# A minibinder against a TlpA family protein disulfide reductase

The surface covered by this binder belongs to a TlpA family protein disulfide reductase from Pseudomonadota, and is made of several loops, parts of the neighboring helices and the end of a strand. It mixes exposed hydrophobic side chains and open backbone with a scattering of charged residues. The 77-residue minibinder met it with the strands of a β-sheet and their adjoining loops.

Target sequence: MKQWLAGLMALCFSVAATAADYPDAGKIFSATFDGLDGKPVALADFKGKPLILNFWATWCAPCRKEIPDLIEVQKQFSGRGLTLIGLAVEEPDKVADFVKEQGINYPVAIGRDKGIWLLQTLGNKAAGLPYTVLIDRAGNIVFTKRGAITRERLEELVAPLL

Starting binder sequence: DPNRNFIASAEILERNDDGTYLVLVSYFVDGRPYELYVYIPKDDLEDGEGYFRDDDGRRFRAELEDEEDDYVLVVRL

Folding the sequences together gives this model.
């Protein structure tokens, strides 16, 4: 009898994969940026759903390379509760035309200097682009990626969060 | 601090047989975007000693931080 109880407790003890030590997401949800149409984009409005926050710029070569994959992620998951937001870390001058030219199908906001500060606060001190942050329904950061990310990788990360 | 608000990205374009990597560095400084093609020895990049300059004499250091994902960190010195 004692060995069976110890065996059952050992079987009930499951250690999930080691959680990464991600930054607090509170700075995301307190932030508001200008949209491409000049209307405010308050990131608090997206709390409660899975959120991809993608920091990018029109002049960033690997950012441009990943855009087709982000477009496909938006097509696949936006109807299933995912929010994807591109935060352009630059002045707005070229962003609206670039978004139109590339056929970007997800919301884009203008980050400027506040966008740089947010990116660094979220664990990318060197401010390297692109930077992708994935937030779960509870408002916790569950993944960050410095450098380009693929559609396939995002699908793997997003699917369990839906 | 020359690294304050410095924004860069980097991409390995080629891994050459002579032991160098061709790296495309994209960055924004002084209100302008730049693209720079740099040959960096693989060992220097892996050791965090991938020093280079742009045409205006700005100094940078490159480091390969994730070989599997080809992530290259670039900082301004």
């Amino acid at each position: 009898m004692k060995q069976w109880l110890a065996g059952l407790m050992a079987l009930c003890f499951s250690v999930a994969a080691t959680a990464a030590d991600y930054p607090d997401a509170g700075k995301i949800f307190s932030a508001t940026f200008d949209g491409l149409d000049g209307k405010p984009v308050a990131l608090a409005d997206f709390k409660g759903k899975p959120l991809i926050l993608n920091f990018w710029a029109t002049w960033c070569a690997p950012c441009r390379k990943e855009i087709p994959d982000l477009i496909e992620v938006q097509k696949q998951f936006s109807g299933r509760g995912l929010t994807l937001i591109g935060l352009a870390v630059e002045e707005p001058d070229k962003v609206a035309d670039f978004v139109k030219e590339q056929g970007i199908n997800y919301p884009v906001a203008i980050g400027r200097d506040k966008g740089i500060w947010l990116l660094q606060t979220l664990g990318n001190k060197a401010a390297g682009l692109p930077y992708t942050v994935l937030i779960d329904r509870a408002g916790n950061i569950v993944f960050t990626k410095r450098g380009a990310i693929t559609r396939e990788r995002l699908e793997e990360l997003v699917a369990p969060l839906l | 601090d020359p690294n304050r608000n410095f924004i860069a990205s980097a991409e390995i374009l080629e891994r050459n047989d002579d032991g160098t990597y061709l790296v495309l560095v994209s960055y924004f400084v002084d209100g302008r975007p730049y693209e720079l093609y740099v040959y960096i020895p693989k060992d220097d990049l892996e050791d965090g000693e991938g020093y280079f300059r742009d045409d205006d004499g700005r100094r940078f250091r490159a480091e390969l931080e994730d070989e599997e994902d080809d992530y290259v960190l670039v900082v301004r010195l």

All structures and binding effects described here were computed, and none has been checked by experiment. Each mutant was built on the best design so far, called the baseline, and compared with it.

## The rim and the strands beside Trp59

The binder carrying E35S was predicted to bind about as well as the baseline. Glu35, on the binder's third strand, had formed a salt bridge with the target's Arg64, whereas the short serine made no steady contact. Elsewhere, binder Ala8 gained a backbone hydrogen bond to target Ala127, and binder Ser9 came against target Cys60. The bridge appeared dispensable, as solvent-exposed ion pairs often are, and the swap was not kept.

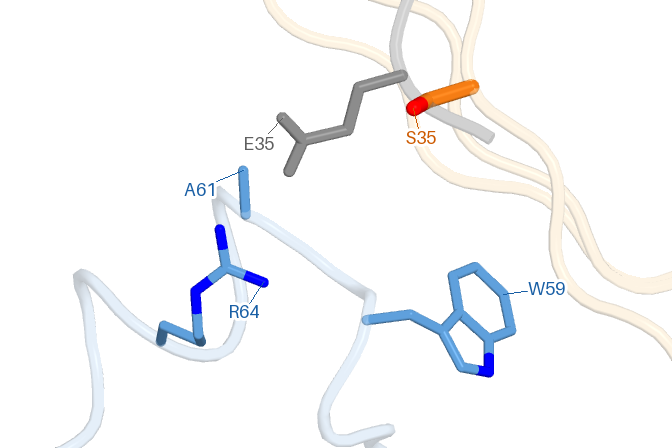
E35S is shown near target Trp59, Ala61 and Arg64, with the old side chain in gray, the new one in orange and target residues in blue. Each close-up shows one of several predicted models, with close polar atoms joined by dashes; only those that persist from model to model count as bonds in the text.

For the mutant combining F6M and Y27W, expected binding was far weaker than the baseline's. In the binder, loop residue Phe6 had only grazed target Ala126 and Ala127, and Tyr27 on the second strand had only grazed target Trp59. The mutant could not be placed reliably on the target. Such faint contacts did not explain so large a loss, though either aromatic residue may have supported the binder's own structure.

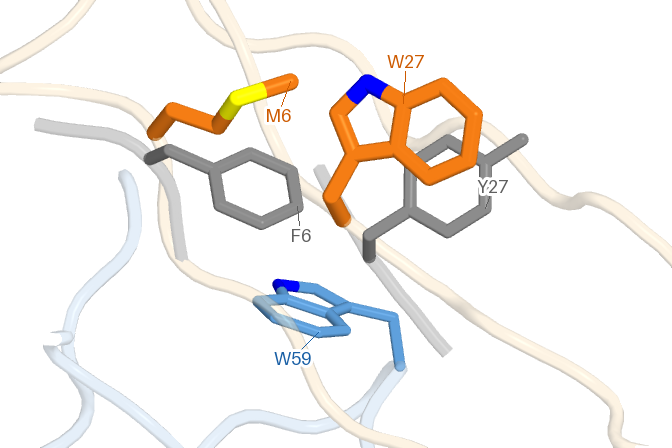
F6M and Y27W are shown with target Trp59.

Pairing E11R with Y27W was classed as strongly reducing predicted affinity. Glu11, on the binder's first strand, had rested against target Lys65 and formed a salt bridge with it, and the mutant had no dependable binding position. Arginine would put like charges together there. However, Y27W was shared with the previous mutant, so the charge reversal could not be blamed on its own.

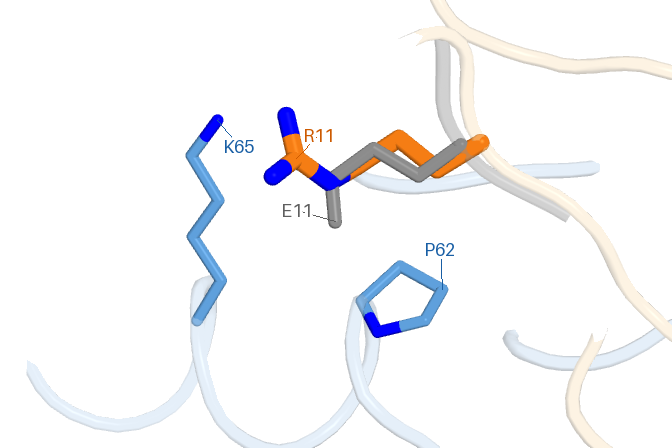
E11R is shown near target Pro62 and Lys65, with the mutant laid onto the earlier design's pose.

The Y27F and E65A mutant was modeled as a worse binder than the baseline. Phenylalanine removed the hydroxyl from binder Tyr27, at the margin of target Trp59, while alanine removed the charge with which binder Glu65 had reached from a loop to target Arg146. No trustworthy complex emerged, and either loss could have mattered.

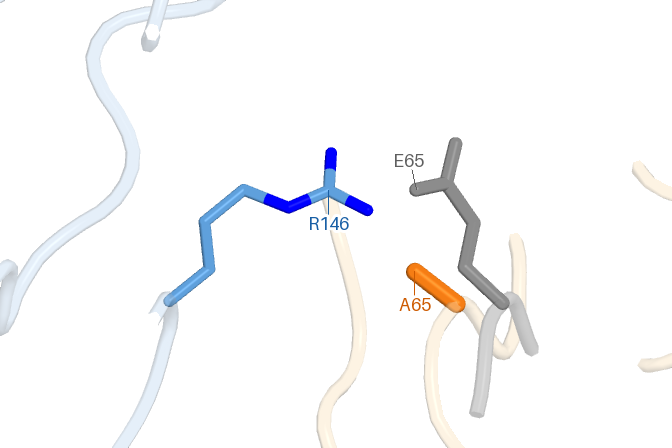
E65A is shown with target Arg146.

With V75P installed, predicted binding fell below the baseline's. Val75, on the binder's sixth strand, had made only glancing contact with target Ala126, and the mutant's placement was uncertain. Proline lacks the backbone NH used in strand pairing, so a disturbed sheet seemed a likelier cause than the loss of that contact.

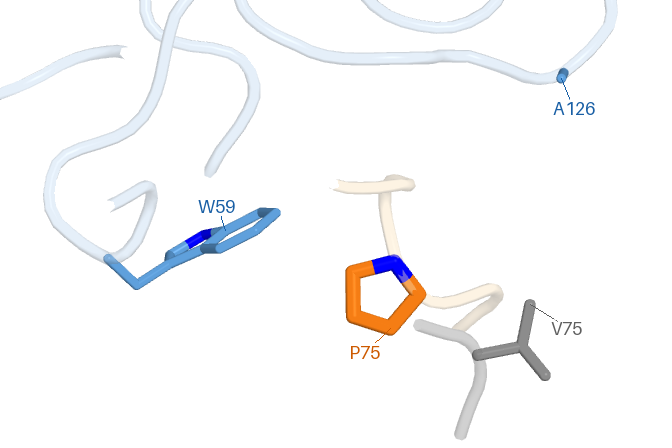
V75P is shown near target Trp59 and Ala126.

## Arg146, the first strand and their surroundings

The binder carrying E65Y roughly matched the baseline in predicted binding. Tyrosine gave up the salt bridge to target Arg146 and lay against that residue instead, as aromatic rings often do with arginine. The binder shifted, so that its Ser9 lost contact with target Pro62 and Leu129, and its Pro33 left target Trp59. A negative charge at binder position 65 therefore seemed optional, but the swap brought no net gain and was set aside.

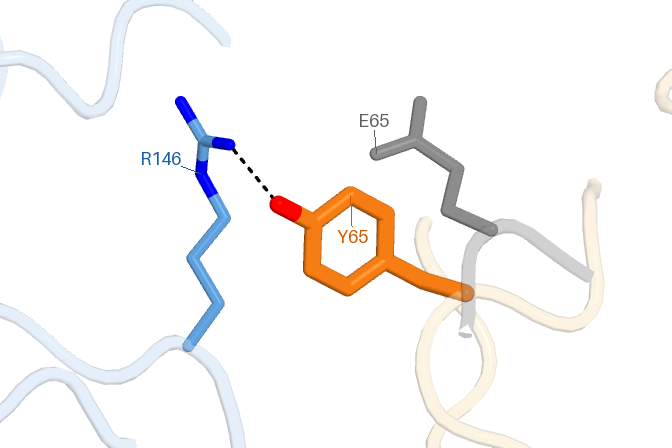
E65Y is shown with target Arg146.

For I7K together with E65L, expected binding was much weaker than the baseline's. Ile7, on the binder's first strand, had sat among the target's Trp59, Ile116, Ala127 and Leu129. The mutant found no convincing pose. Lysine would bring a charge into that hydrophobic patch, a plausible cost, although leucine also removed the bridge to target Arg146 and the effects were not separated.

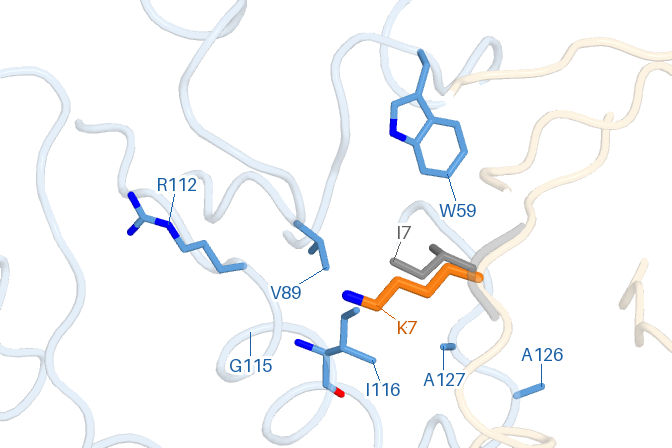
I7K is shown near target Trp59, Val89, Ile116 and Ala127, with the mutant laid onto the earlier design's pose.

The single swap S9I was classed as strongly reducing predicted affinity. Binder Ser9 had fitted against target Pro62 and Leu129, next to the backbone hydrogen bond between binder Ala8 and target Leu129. With isoleucine, the binder could not be positioned with confidence. The branched side chain probably needed more room than was available where the two backbones met.

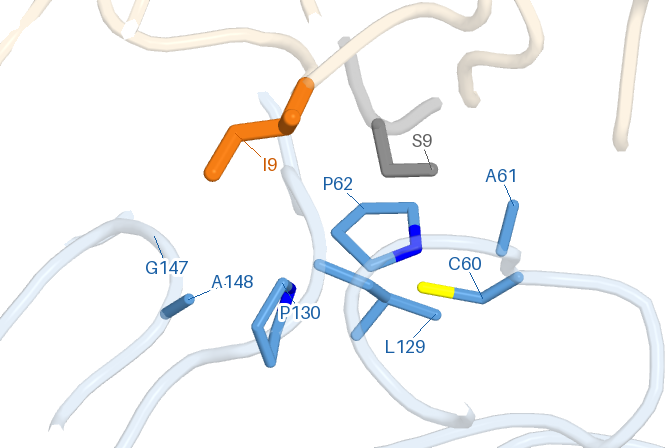
S9I is shown near target Cys60, Pro62, Leu129 and Pro130.

The I7L and Y27H mutant was predicted to be a poorer binder than the baseline. Leucine kept binder position 7 hydrophobic but changed its shape against the target's Trp59 and Ile116 patch, while histidine put a smaller, more polar ring at binder position 27. No reliable arrangement was found. Every mutant altering Tyr27 had lost ground, but always alongside another swap, so its importance remained a suspicion.

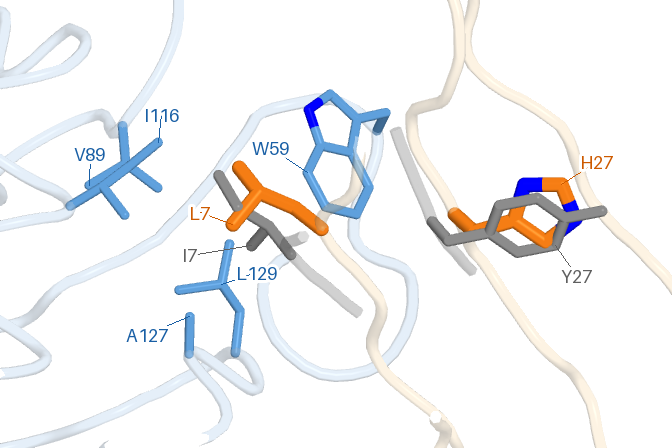
I7L and Y27H are shown with target Trp59, Val89, Ile116, Ala127 and Leu129.

With P33A and E35Q installed, modeled binding was about equal to the baseline's. On the binder's third strand, alanine kept the contact that proline had made with target Trp59. Glutamine lost the bridge to target Arg64 and only brushed Trp59. This agreed with E35S in suggesting that the bridge contributed little, and neither swap was carried forward.

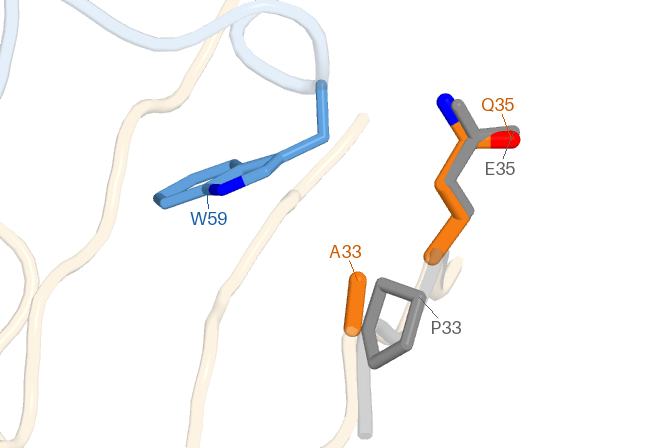
P33A and E35Q are shown with target Trp59, with the old binder laid onto the new pose.

The binder carrying N5Y and E35R underperformed the baseline in predicted binding. Asn5, in the binder's N-terminal loop, had lightly touched target Ile116 and Gln120, and the mutant's pose was unresolved. Since neutral residues had been tolerated at binder position 35, losing the salt bridge was an unlikely explanation. Repulsion between the new arginine and target Arg64, or the bulk of the tyrosine, could have been responsible.

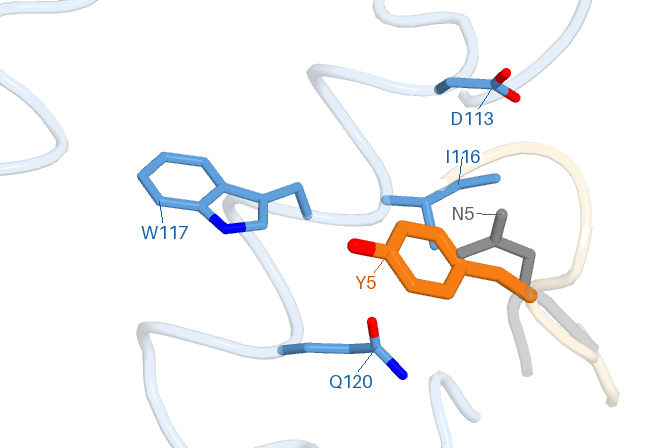
N5Y is shown near target Asp113, Ile116, Trp117 and Gln120.

## The region around Cys60, Ala61 and Leu129

For S26E, expected binding was far stronger than the baseline's. Ser26, on the binder's second strand, had contacted only target Trp59. Glutamate kept that contact, extended along target Cys60 and Ala61, and hydrogen-bonded to the Ala61 backbone. Ala61 lies at the start of a helix, where unpaired NH groups and the helix dipole tend to welcome a carboxylate, which may explain the gain.

The binder's first strand also settled differently. Its Ala8 gained a backbone hydrogen bond to target Ala127, and its Ser9 bonded to the backbone of target Leu129 while trading contact with Pro62 for Cys60. Binder Asp69 lost its contact with target Lys145. S26E was carried forward as the new baseline.

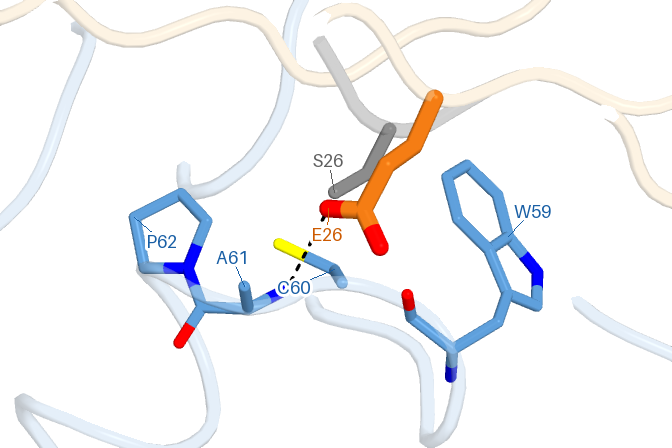
S26E is shown with target Trp59, Cys60, Ala61 and Pro62.

Combining S9R with L13W was classed as sharply reducing predicted affinity. Binder Ser9 had been tucked against target Cys60 and Leu129, hydrogen-bonded to the latter's backbone, while binder Leu13 had only skimmed target Lys65. The mutant yielded no credible complex. Crowding by arginine would fit the S9I result, though the tryptophan may have contributed.

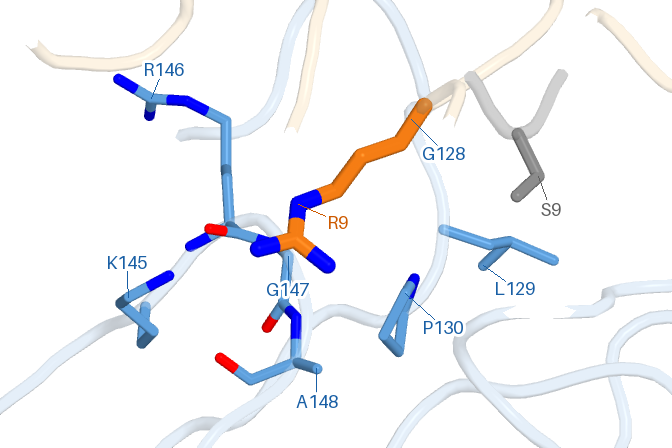
S9R is shown near target Gly128, Leu129, Pro130 and Arg146, with the mutant laid onto the earlier design's pose.

The E26N mutant was modeled as a far worse binder than the baseline. Asparagine still touched target Trp59 and still hydrogen-bonded to the Ala61 backbone, but no longer lay along Cys60 and Ala61. Binder Ala8 lost its bond to target Ala127, while binder Ser9 regained target Pro62. A hydrogen bond to Ala61 was thus apparently not enough. Glutamate's length, its charge or both probably mattered, since serine and asparagine are each shorter and neutral.

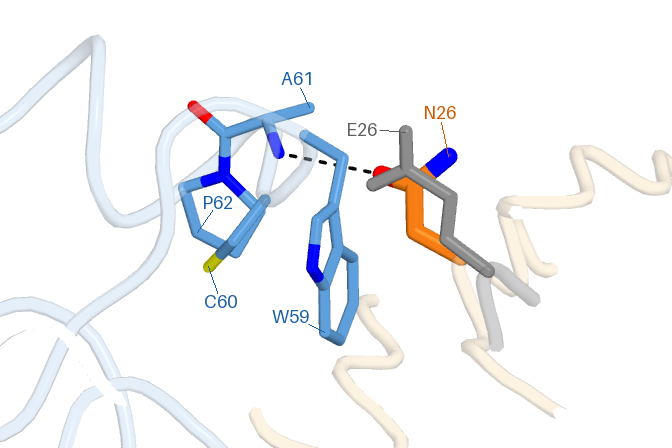
E26N is shown with target Trp59, Cys60, Ala61 and Pro62.

## The Ile116 and Trp117 side and the adjacent loop

With I7A and F28Y installed, predicted binding rose above the baseline's. At binder position 7, alanine kept contact with target Trp59 and Ile116 but gave up isoleucine's contacts with Val89, Ala127 and Leu129. On the binder's second strand, Phe28 had touched only target Trp59, whereas tyrosine also reached Glu90 and Ile116.

The binder's N-terminal loop engaged too. The backbone of its Asn3 hydrogen-bonded to target Gln120, and its Arg4 lay against target Trp117 and bonded to it through the backbone. A salt bridge between binder Asp69 and target Lys145 was lost. The smaller alanine may have made room for the tyrosine and the loop, but neither swap was tested alone. Both joined S26E in the baseline.

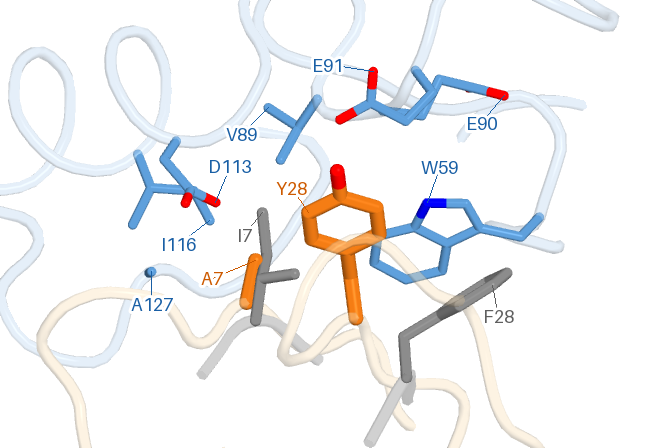
I7A and F28Y are shown with target Trp59, Val89, Glu90, Ile116 and Ala127.

The binder carrying S9Y fell far short of the baseline in predicted binding. Serine had nestled among target Cys60, Pro62 and Leu129. Tyrosine instead lay against target Gly128, Leu129, Arg146 and Gly147, with hydrogen bonds to Asn124 and the Leu129 backbone, and the binder adopted a different pose. The ring probably could not fit the original site, and its new contacts did not make up for the move. Isoleucine and arginine had pointed to the same size limit.

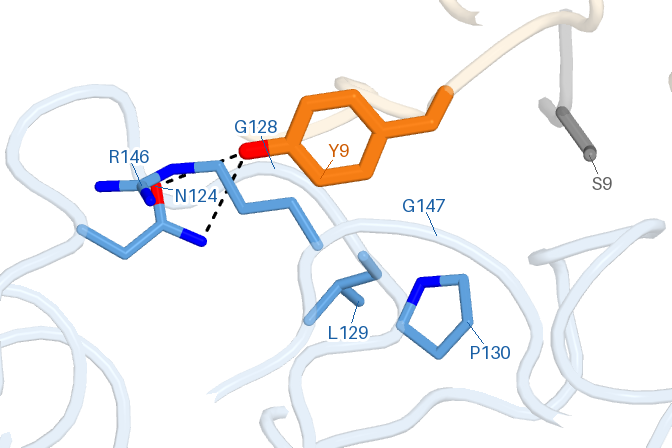
S9Y is shown near target Asn124, Gly128, Leu129, Arg146 and Gly147, with the old binder laid onto the new pose.

For A7G with Y28K, expected binding was far weaker than the baseline's. Glycine removed the binder's methyl group from target Trp59 and Ile116, and lysine replaced the ring that had spanned Trp59, Glu90 and Ile116. No settled pose was obtained. Together the swaps probably stripped hydrophobic cover from this patch, and glycine may also have loosened the strand, but their shares were unknown.

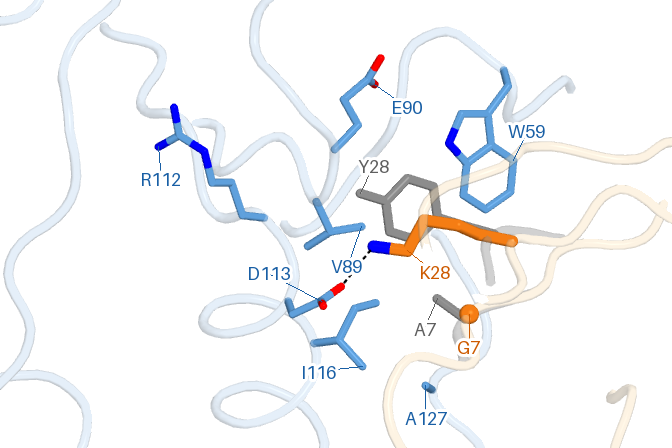
A7G and Y28K are shown with target Trp59, Glu90, Ile116 and Ala127.

The pairing of R4Y and F6W was classed as reducing predicted affinity. In the binder's N-terminal loop, Tyr4 still lay against target Trp117 but lacked the backbone hydrogen bond that Arg4 had made. Trp6 bonded to the backbone of target Ala126, which Phe6 had only brushed. Binder Tyr28 gained a bond to the target's Glu91 backbone, and binder Asp69 regained its bridge to target Lys145. Against this, binder Asn5 lost a hydrogen bond to target Trp117, and binder Glu26 lost some contact with target Ala61. Those losses may have outweighed the gains, and the pair was not kept.

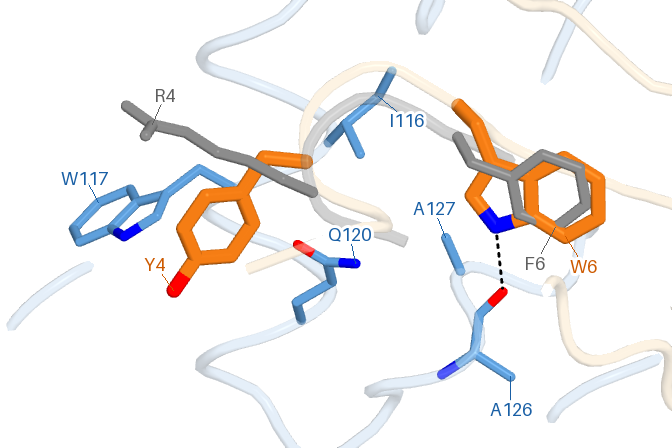
R4Y and F6W are shown with target Ile116, Trp117, Gln120, Ala126 and Ala127.

## The complete interface

The best design overall carried S26E, I7A and F28Y. It was predicted to bind far better than the starting binder, and its interface was modeled with confidence.

Final binder sequence: DPNRNFAASAEILERNDDGTYLVLVEYYVDGRPYELYVYIPKDDLEDGEGYFRDDDGRRFRAELEDEEDDYVLVVRL

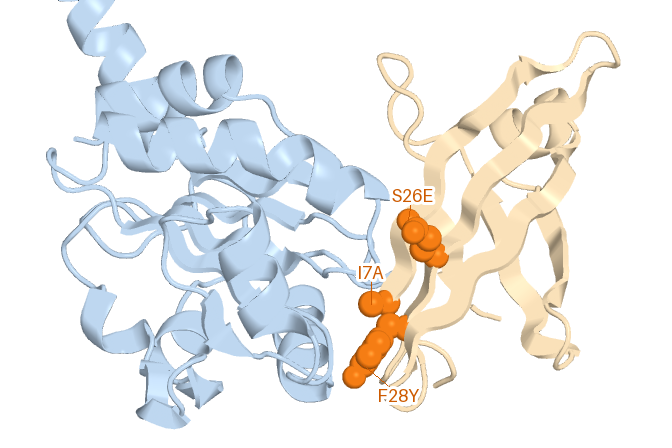
The whole final complex is shown with the target in pale blue, the binder in pale orange and the side chains that differ from the start as orange spheres.

The predictions favored a first strand lying close against the target, with binder Ala8 hydrogen-bonded to the backbones of target Ala127 and Leu129 and a small serine at position 9. They favored glutamate at binder position 26, running along target Trp59 and Cys60 to the Ala61 backbone, the clearest gain from a single swap. Over target Trp59 and Ile116, they preferred binder Ala7 and Tyr28 as a pair, accompanied by an N-terminal loop bonded to target Trp117 and Gln120.

At the rim, binder position 35 tolerated neutral residues and position 65 tolerated tyrosine, while the bridge from binder Glu11 to target Lys65 was retained without being tested alone. The predictions argued most directly against bulk at binder position 9, a shorter neutral residue at 26 and proline at 75. With less certainty, because the swaps came in pairs, they also disfavored lysine at 7 or 28, glycine or leucine at 7, arginine at 11 or 35, larger aromatics in the N-terminal loop and replacement of binder Tyr27.